# Minibinder design notes: DUF1636 domain-containing protein

The target was a bacterial DUF1636 domain-containing protein, and the binder was an 88-residue helical minibinder. Every structure, contact and change in affinity described here came out of a model; none was measured in an experiment.

Target sequence: MYTIGLRYCGGCNPQIDRTRVVKDFREGIAKLETAVDITTDRSRAVDLLLLINGCEHACLEEDYSERDGPIISVEGLMVDRRPVEEDRISETLVEKIVRMISSSAH

Starting design: SMSKEQFKMLLRPLQEHLDLIAYLVEEGILNTKNIIEDIKDFFEKWKRRHGVDSEIIDDLKELAESLEDKKPEEVIEILREVIKELMQ

Co-folded model of the target and the binder:
């Protein structure tokens, strides 16, 4: 079981459809052999924080840092500060998750 | 004294946010017993981020609080309908 802490911001002018991104992401990870659980519960221990910022201001970076564990961040039309087309955000996230799961198996 | 366009630009982030949390509640990812607090937190962060103390946001926050005896799904849908009407 790999546990992803889903975090989302508010107060931005969104550059992306976050509902679509999260929906497509969940469809992608559901195909993985590894069981993946997604939680918004801040009291649960997680293996990874997935930050879904609607815009490039990346408001969630004020609340999270590398001390909180591994982070993948969506910042509008970027993933970890690299530009990405909106319709490829979800697959980019799935690819990063697969690599991180593979790393932690050791 | 906001223009109609400024008014819609103020509400669009709120509409997108409520769409996201409606989805997360429907899928069982967001814990529904804390939905009012999540909405209140969003309103406070939204006001801070935009640097404007908007009476309409305060009214929406008060509306959400008045609905605490309703199911979270109903609260979300009532707020979405109000915002939809305001955006016309």
């Amino acid at each position: 079981m790999y546990t992803i802490g889903l975090r989302y911001c508010g107060g931005c002018n969104p550059q992306i459809d976050r509902t679509r991104v999260v929906k497509d992401f969940r469809e992608g990870i559901a195909k993985l052999e590894t069981a993946v659980d997604i939680t918004t519960d801040r009291s649960r221990a997680v293996d990874l924080l997935l930050l879904i910022n609607g815009c490039e201001h990346a408001c969630l970076e004020e609340d999270y840092s590398e001390r909180d564990g591994p982070i993948i961040s969506v910042e509008g039309l970027m993933v970890d500060r690299r530009p990405v087309e909106e319709d490829r955000i979800s697959e980019t996230l799935v690819e990063k998750i697969v690599r991180m799961i593979s790393s932690s198996a050791h | 004294s906001m223009s109609k366009e400024q008014f819609k630009m103020l509400l669009r982030p709120l509409q997108e946010h409520l769409d996201l949390i409606a989805y997360l509640v429907e899928e069982g990812i967001l814990n529904t017993k804390n939905i009012i607090e999540d909405i209140k937190d969003f309103f406070e962060k939204w006001k801070r981020r935009h640097g404007v103390d908007s009476e309409i946001i305060d009214d929406l926050k008060e509306l959400a609080e008045s609905l605490e005896d309703k199911k979270p799904e109903e609260v979300i849908e009532i707020l979405r309908e109000v915002i939809k009407e305001l955006m016309q």

The starting design was modelled with its first two helices and the loop between them against the target. On helix 1, Leu20, Ile21 and Leu24 formed a greasy strip against the target's Tyr8, with His17 beside it. Tyr23 lay over the target's Thr19, Val22, Lys23 and Arg26. Two acids on the same helix faced target arginines: Glu16 paired with Arg18, and Glu27 with Arg26. In the loop, Ile29 and Leu30 reached the target's Arg26 and Thr40.

Helix 2 covered the target's loop from Gly10 to Pro14. Phe42 sat on the target's Gly10 and Trp46 on its Gly11, while His50 hydrogen-bonded to the backbone of that same Gly11. Asp38 hydrogen-bonded to the target's Tyr8. At the edge, Arg49 touched the target's Cys59 and formed a salt bridge with its Glu62.

Each step below was tried on the parent sequence, meaning the best design up to that point.

## 1. P13N and N34V

P13N, on helix 1, and N34V, on helix 2, were made together. Predicted affinity rose, and both mutations were carried forward. Pro13 had rested against the target's Cys12 and Pro14. Asn13 instead used its side chain to hydrogen-bond to the backbone of the target's Cys12. Position 34 had no steady target contact before or after. Binder Arg49 also gained a hydrogen bond to the target's His57. A polar side chain probably suited the exposed backbone near Cys12, but the two mutations were never separated, so neither can take the credit.

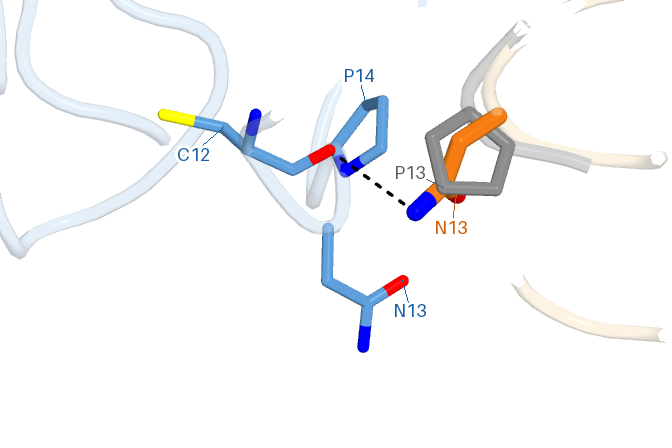
Close-up of P13N near the target's Cys12, Asn13 and Pro14, with the old side chain in gray, the new one in orange and the target's residues in blue. Throughout, dashed lines are the polar contacts of just the one model drawn; a bond that most other predictions lack is treated as absent in the text.

## 2. H17F and L20M

This step paired two helix 1 mutations, H17F and L20M. Predicted affinity fell, and the parent sequence was kept. His17 had touched the target's Tyr8 and hydrogen-bonded to its Arg18. Phe17 still covered Tyr8 and added contacts with Cys9 and Gly10, but it could not replace the hydrogen bond. Met20 reached the target's Ile52, while the backbone hydrogen bond from position 20 to Thr19 disappeared. Lost polar contacts may explain the fall, though the pair leaves each mutation's share unknown.

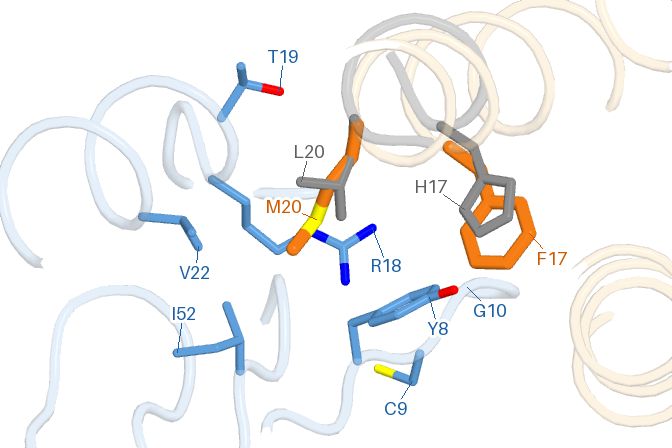
Close-up of H17F and L20M with the target's Tyr8, Cys9, Gly10, Arg18, Thr19, Val22 and Ile52.

## 3. R49F

R49F changed a helix 2 residue at the edge of the interface. It increased predicted affinity and became part of the parent sequence. Arg49 had touched and hydrogen-bonded to the target's His57. Phe49 gave up that bond but spread over the target's Cys12, Asn13 and His57. Binder Glu16 lost its salt bridge with the target's Arg18 in the same model, so the gain came despite a loss elsewhere. The likely reason is that an aromatic ring covered this patch better than a charged chain did.

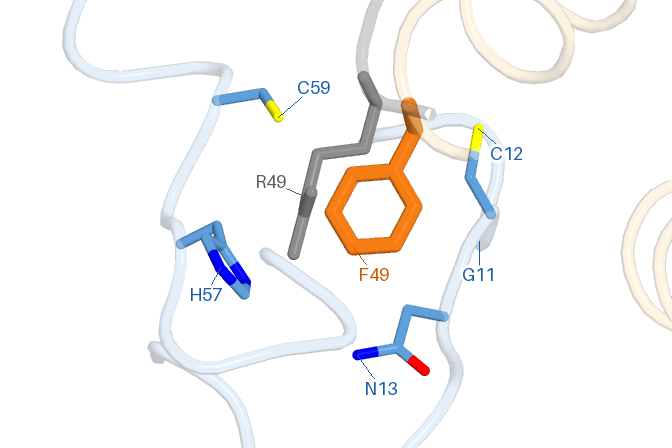
Close-up of R49F with the target's Gly11, Cys12, Asn13, His57 and Cys59.

## 4. K45H

K45H replaced a helix 2 lysine at the rim of the interface. Predicted affinity decreased, and the mutation was dropped. Lys45 had made only marginal contact with the target's Cys12, and His45 did little more, grazing Gly10 and Cys12. Binder Leu20 also lost its contact with the target's Thr19. These small shifts do not clearly explain the result.

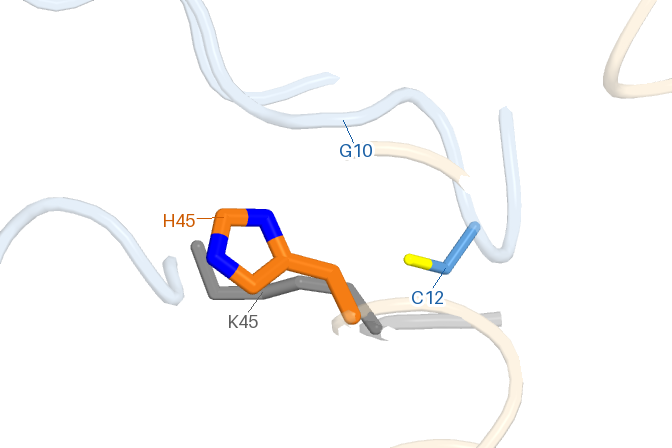
Close-up of K45H with the target's Gly10 and Cys12.

## 5. W46F

W46F exchanged one aromatic residue for a smaller one on helix 2. Predicted affinity fell, so Trp46 stayed. Both side chains sat against the target's Cys12. Binder Asn13 even gained hydrogen bonds to the backbone of the target's Gly11 and Cys12, which did not make up the difference. Phenylalanine's smaller surface is a plausible reason.

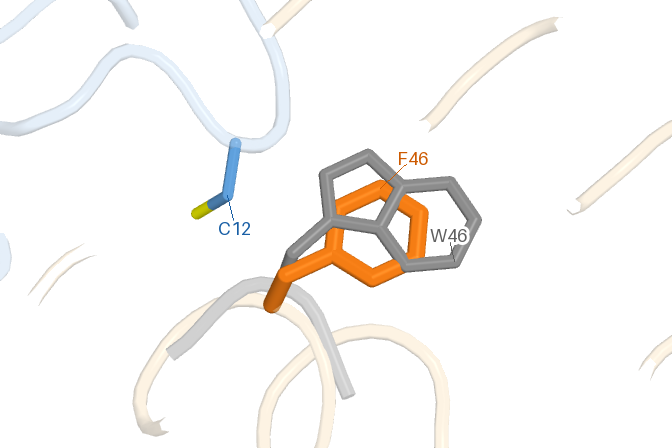
Close-up of W46F with the target's Cys12.

## 6. H17E

H17E put an acid at the helix 1 position that faces the target's Tyr8. The model returned lower predicted affinity, and His17 was retained. In the parent sequence, His17 lay against the target's Tyr8 and Gly10 and hydrogen-bonded to the backbone of Gly10 and to Arg18. Glu17 kept the Gly10 hydrogen bond and formed a salt bridge with Arg18, but lost its packing against Gly10. Several hydrophobic contacts appeared elsewhere, including binder Ile29 with the target's Ile38. On paper this looks like a fair trade, so the contacts do not account for the fall.

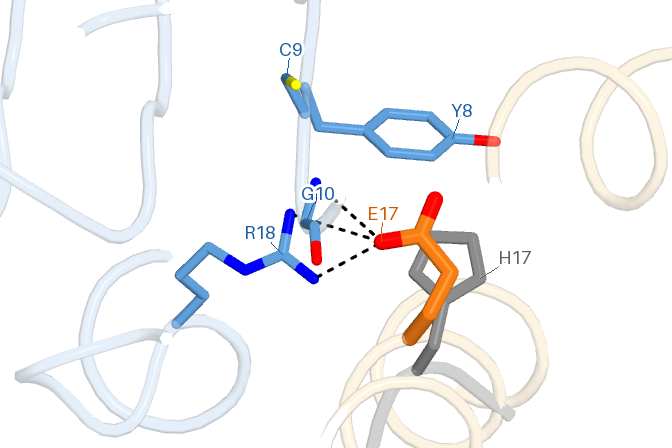
Close-up of H17E with the target's Tyr8, Cys9, Gly10 and Arg18.

## 7. E68K

E68K reversed a charge in a binder loop. Predicted affinity was essentially unchanged, and the parent sequence stood. Neither Glu68 nor Lys68 had a steady target contact, which fits the flat response.

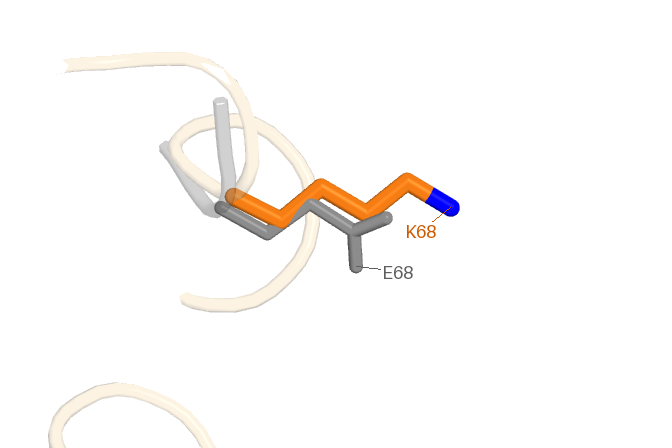
Close-up of E68K, with no target residue close enough to be drawn.

## 8. K45H and W46F

Here K45H and W46F were combined on helix 2. Predicted affinity fell, and neither was kept. His45 settled against the target's Gly10, but Phe46 kept only a faint contact with Cys12, where Trp46 had been firmly placed. Binder Glu16 regained its salt bridge with the target's Arg18, yet this did not rescue the design. Each mutation had also lowered predicted affinity alone, and reduced aromatic cover over Cys12 probably contributed.

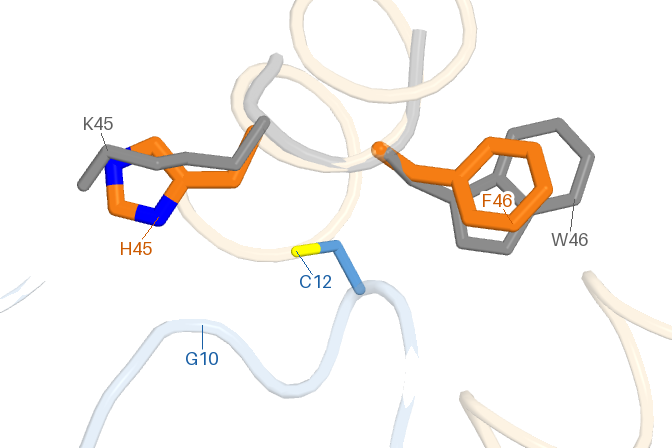
Close-up of K45H and W46F with the target's Gly10 and Cys12.

## 9. E65K

E65K reversed a charge on helix 3. Predicted affinity stayed about level, and the mutation was not adopted. Position 65 had no steady target contact with either side chain, so little change would be expected.

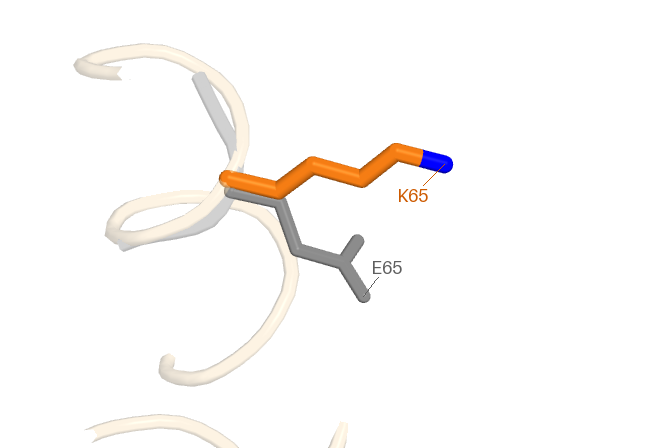
Close-up of E65K, with no target residue close enough to be drawn.

## 10. E26D and K45H

E26D, on helix 1, was tried with K45H on helix 2. Predicted affinity decreased, leaving the parent sequence in place. Position 26 made no steady target contact in either form. His45 now touched the target's Cys12 and Cys59, and binder Glu16 recovered its salt bridge with Arg18, while Leu20 again lost Thr19. K45H had been unfavorable alone; the effect of E26D cannot be isolated, and the added contacts do not explain the fall.

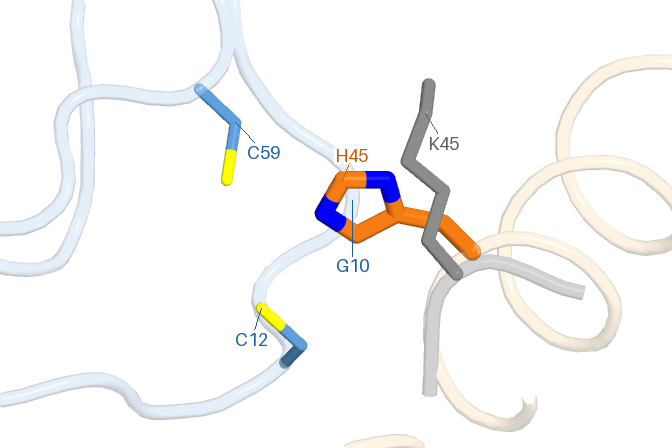
Close-up of K45H with the target's Gly10, Cys12 and Cys59.

## 11. H17E and K45H

H17E and K45H were joined in this step. Predicted affinity fell, and both were set aside. Glu17 again formed a salt bridge with the target's Arg18, and His45 gained contacts with Cys9 and Cys59 plus a hydrogen bond to Asp63. Against that, binder Trp46 lost the target's Cys12, Phe49 lost Asn13, and His50 lost its hydrogen bond to the backbone of Cys12. The new polar contacts may have come at the expense of the helix 2 packing.

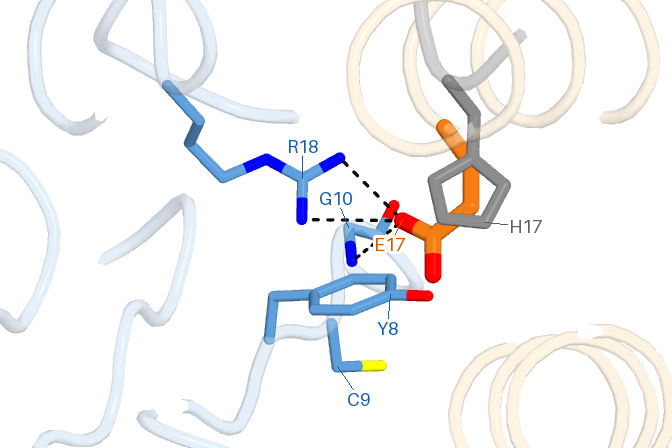
Close-up of H17E with the target's Tyr8, Cys9, Gly10 and Arg18.

## 12. W46R

W46R replaced the helix 2 tryptophan with a charged residue. Predicted affinity fell sharply, and Trp46 remained. Arg46 still touched the target's Cys12 and hydrogen-bonded to the backbone of Gly11. However, neighboring Phe49 lost all its contacts with the target's Cys12, Asn13 and His57. Losing the broad aromatic surface at position 46 is the likeliest reason.

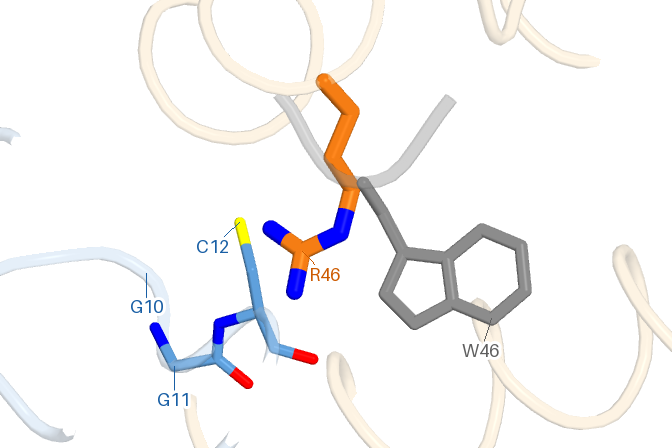
Close-up of W46R with the target's Gly10, Gly11 and Cys12.

## 13. D19E

D19E lengthened an acidic side chain on helix 1 without changing its charge. There was almost no change in predicted affinity, so the parent sequence was kept. Asp19 had only brushed the target's Thr19, whereas Glu19 rested against it. Binder Tyr23 lost its own contact with that threonine, and the two shifts may have offset each other.

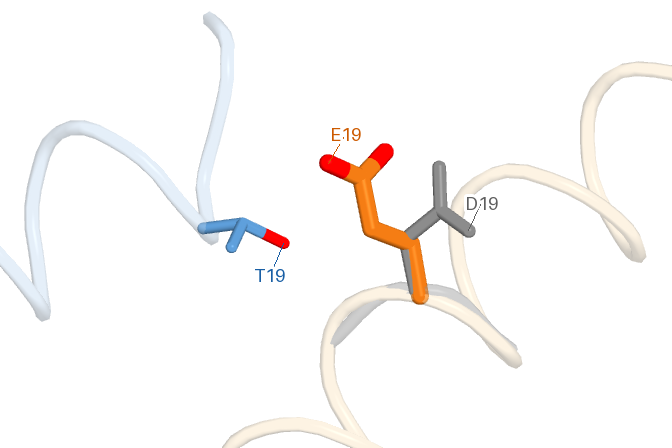
Close-up of D19E with the target's Thr19.

## 14. F49I

F49I swapped the aromatic ring on helix 2 for a branched aliphatic chain. This lowered predicted affinity, and Phe49 was kept. Phe49 had covered the target's Cys12, Asn13 and His57; Ile49 held Cys12 and picked up Cys59, but lost the other two. Small gains by binder Asn13 and Phe42 against Cys12 were not enough. Isoleucine probably offered too little surface to replace the ring.

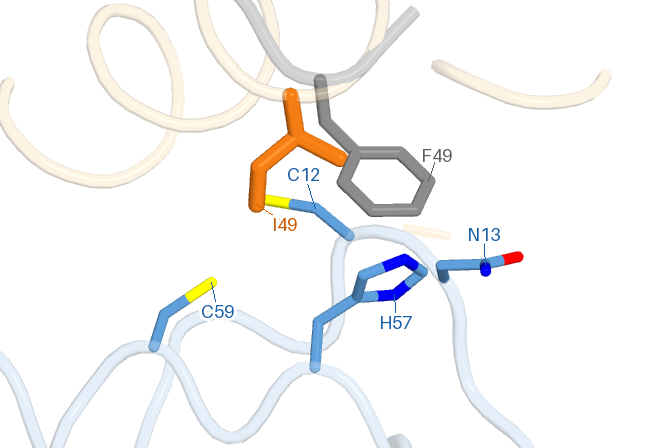
Close-up of F49I with the target's Cys12, Asn13, His57 and Cys59.

## 15. L24I and F42L

L24I, on helix 1, and F42L, on helix 2, were introduced together. Predicted affinity dropped steeply, and neither was carried forward. Leu24 had sat against the target's Tyr8 and Phe42 against its Gly10. With both changed, the model no longer placed the binder reliably, so there are no new contacts to interpret. Nor can the loss be assigned to one mutation.

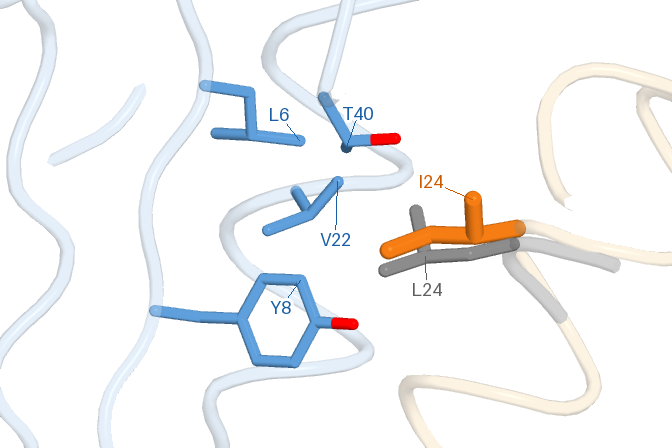
Close-up of L24I with the target's Leu6, Tyr8, Val22 and Thr40.

## 16. Y23G and L24Y

Y23G and L24Y altered neighboring positions on helix 1. Predicted affinity fell by a large margin, and the parent sequence was retained. Tyr23 had covered the target's Thr19, Lys23 and Arg26, with a hydrogen bond to Arg26, while Leu24 had touched Tyr8. The altered complex was again too uncertain to read. Glycine has no side chain to replace Tyr23's contacts, which may be part of the reason, but L24Y could also have contributed.

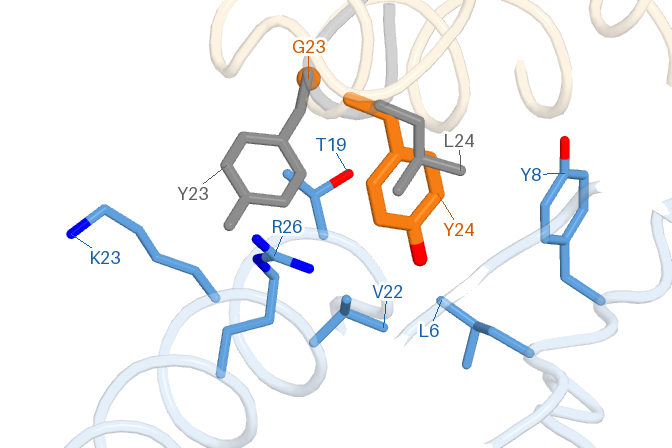
Close-up of Y23G and L24Y with the target's Leu6, Tyr8, Thr19, Val22, Lys23 and Arg26.

## 17. K45V

K45V placed a hydrophobic residue at the helix 2 rim. Predicted affinity decreased, and Lys45 stayed. Val45 made firmer contact with the target's Cys12 than lysine had, and binder Leu24 gained Leu6, but Leu20 lost Thr19. More contact at position 45 did not help, and the contacts leave the reason open.

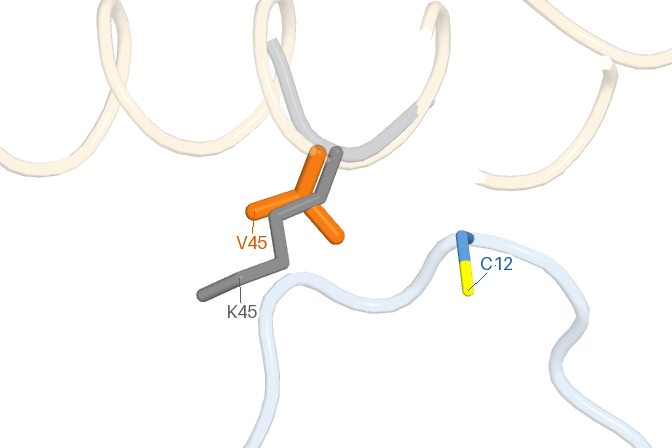
Close-up of K45V with the target's Cys12.

## 18. E16K and E27L

E16K and E27L removed two acids from helix 1. Predicted affinity fell sharply, and both were rejected. Glu16 had been only loosely in contact with the target's Pro14, Arg18 and Thr19; Lys16 stayed near Arg18, now with a like charge. Leu27 still touched the target's Arg26 but lost the salt bridge made by Glu27. Binder Tyr23 and Ile29 also came away from Arg26. Poorer charge matching to the target's arginines is the likely cause, with the two contributions unresolved.

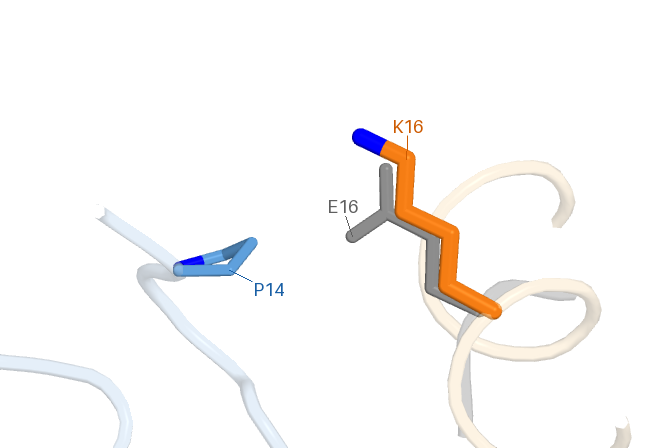
Close-up of E16K with the target's Pro14.

## 19. H17E and F49I

The step combined H17E on helix 1 with F49I on helix 2. Predicted affinity fell, and the parent sequence was left unchanged. Glu17 made its salt bridge with the target's Arg18, and Ile49 touched Gly11, Cys12, His57 and Cys59. Yet binder Trp46 lost Cys12, and His50 lost its hydrogen bond to the Cys12 backbone. Both mutations had been unfavorable alone, and weaker helix 2 contacts may have added to the loss here.

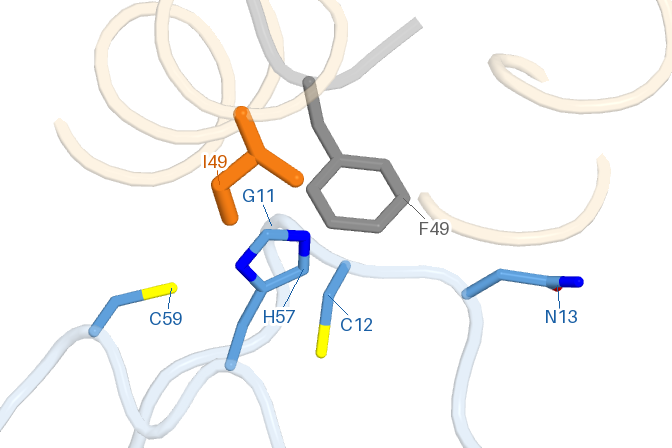
Close-up of F49I with the target's Gly11, Cys12, Asn13, His57 and Cys59.

## The best design

The best design overall was the parent sequence set at step 3, carrying P13N, N34V and R49F. Its predicted affinity was much higher than that of the starting design.

Final design: SMSKEQFKMLLRNLQEHLDLIAYLVEEGILNTKVIIEDIKDFFEKWKRFHGVDSEIIDDLKELAESLEDKKPEEVIEILREVIKELMQ

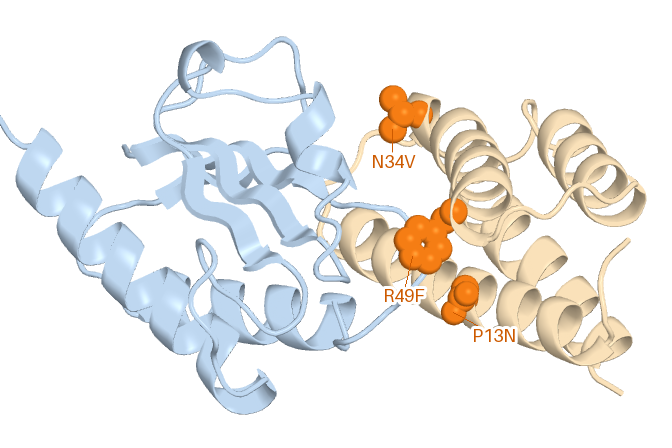
The whole final complex, with the target in pale blue, the binder in pale orange and the side chains that differ from the start as orange spheres.

## What this target wants from a binder

The predictions favor broad aromatic cover over the target's loop around Cys12. Position 46 was best as tryptophan: phenylalanine was worse, and arginine much worse. Position 49 was best as phenylalanine, ahead of both arginine and isoleucine. Keeping both rings, with His50 bonded to the nearby backbone, is the safest reading. Asn13 may help by hydrogen-bonding to that backbone, but it was only tested alongside N34V.

On helix 1, the target's Tyr8 and Arg18 favor a side chain at position 17 that both packs and hydrogen-bonds. Histidine did better than glutamate, which was tested alone, and phenylalanine was unfavorable when paired with L20M. The target's Arg26 appears to want an acid at position 27 and an aromatic residue at position 23, while Leu24 and Phe42 are best left alone. These last points rest on paired mutations, so the contribution of each residue remains uncertain.

Lys45 is a useful caution. Histidine and valine were both worse there, even where they touched the target more, so a higher contact count is a poor guide. What to avoid is a charged residue in place of Trp46, and probably positive charge or lost acids beside the target's arginines. Charge reversals at positions 65 and 68, away from the interface, had little predicted effect, so these positions look free to serve other design needs.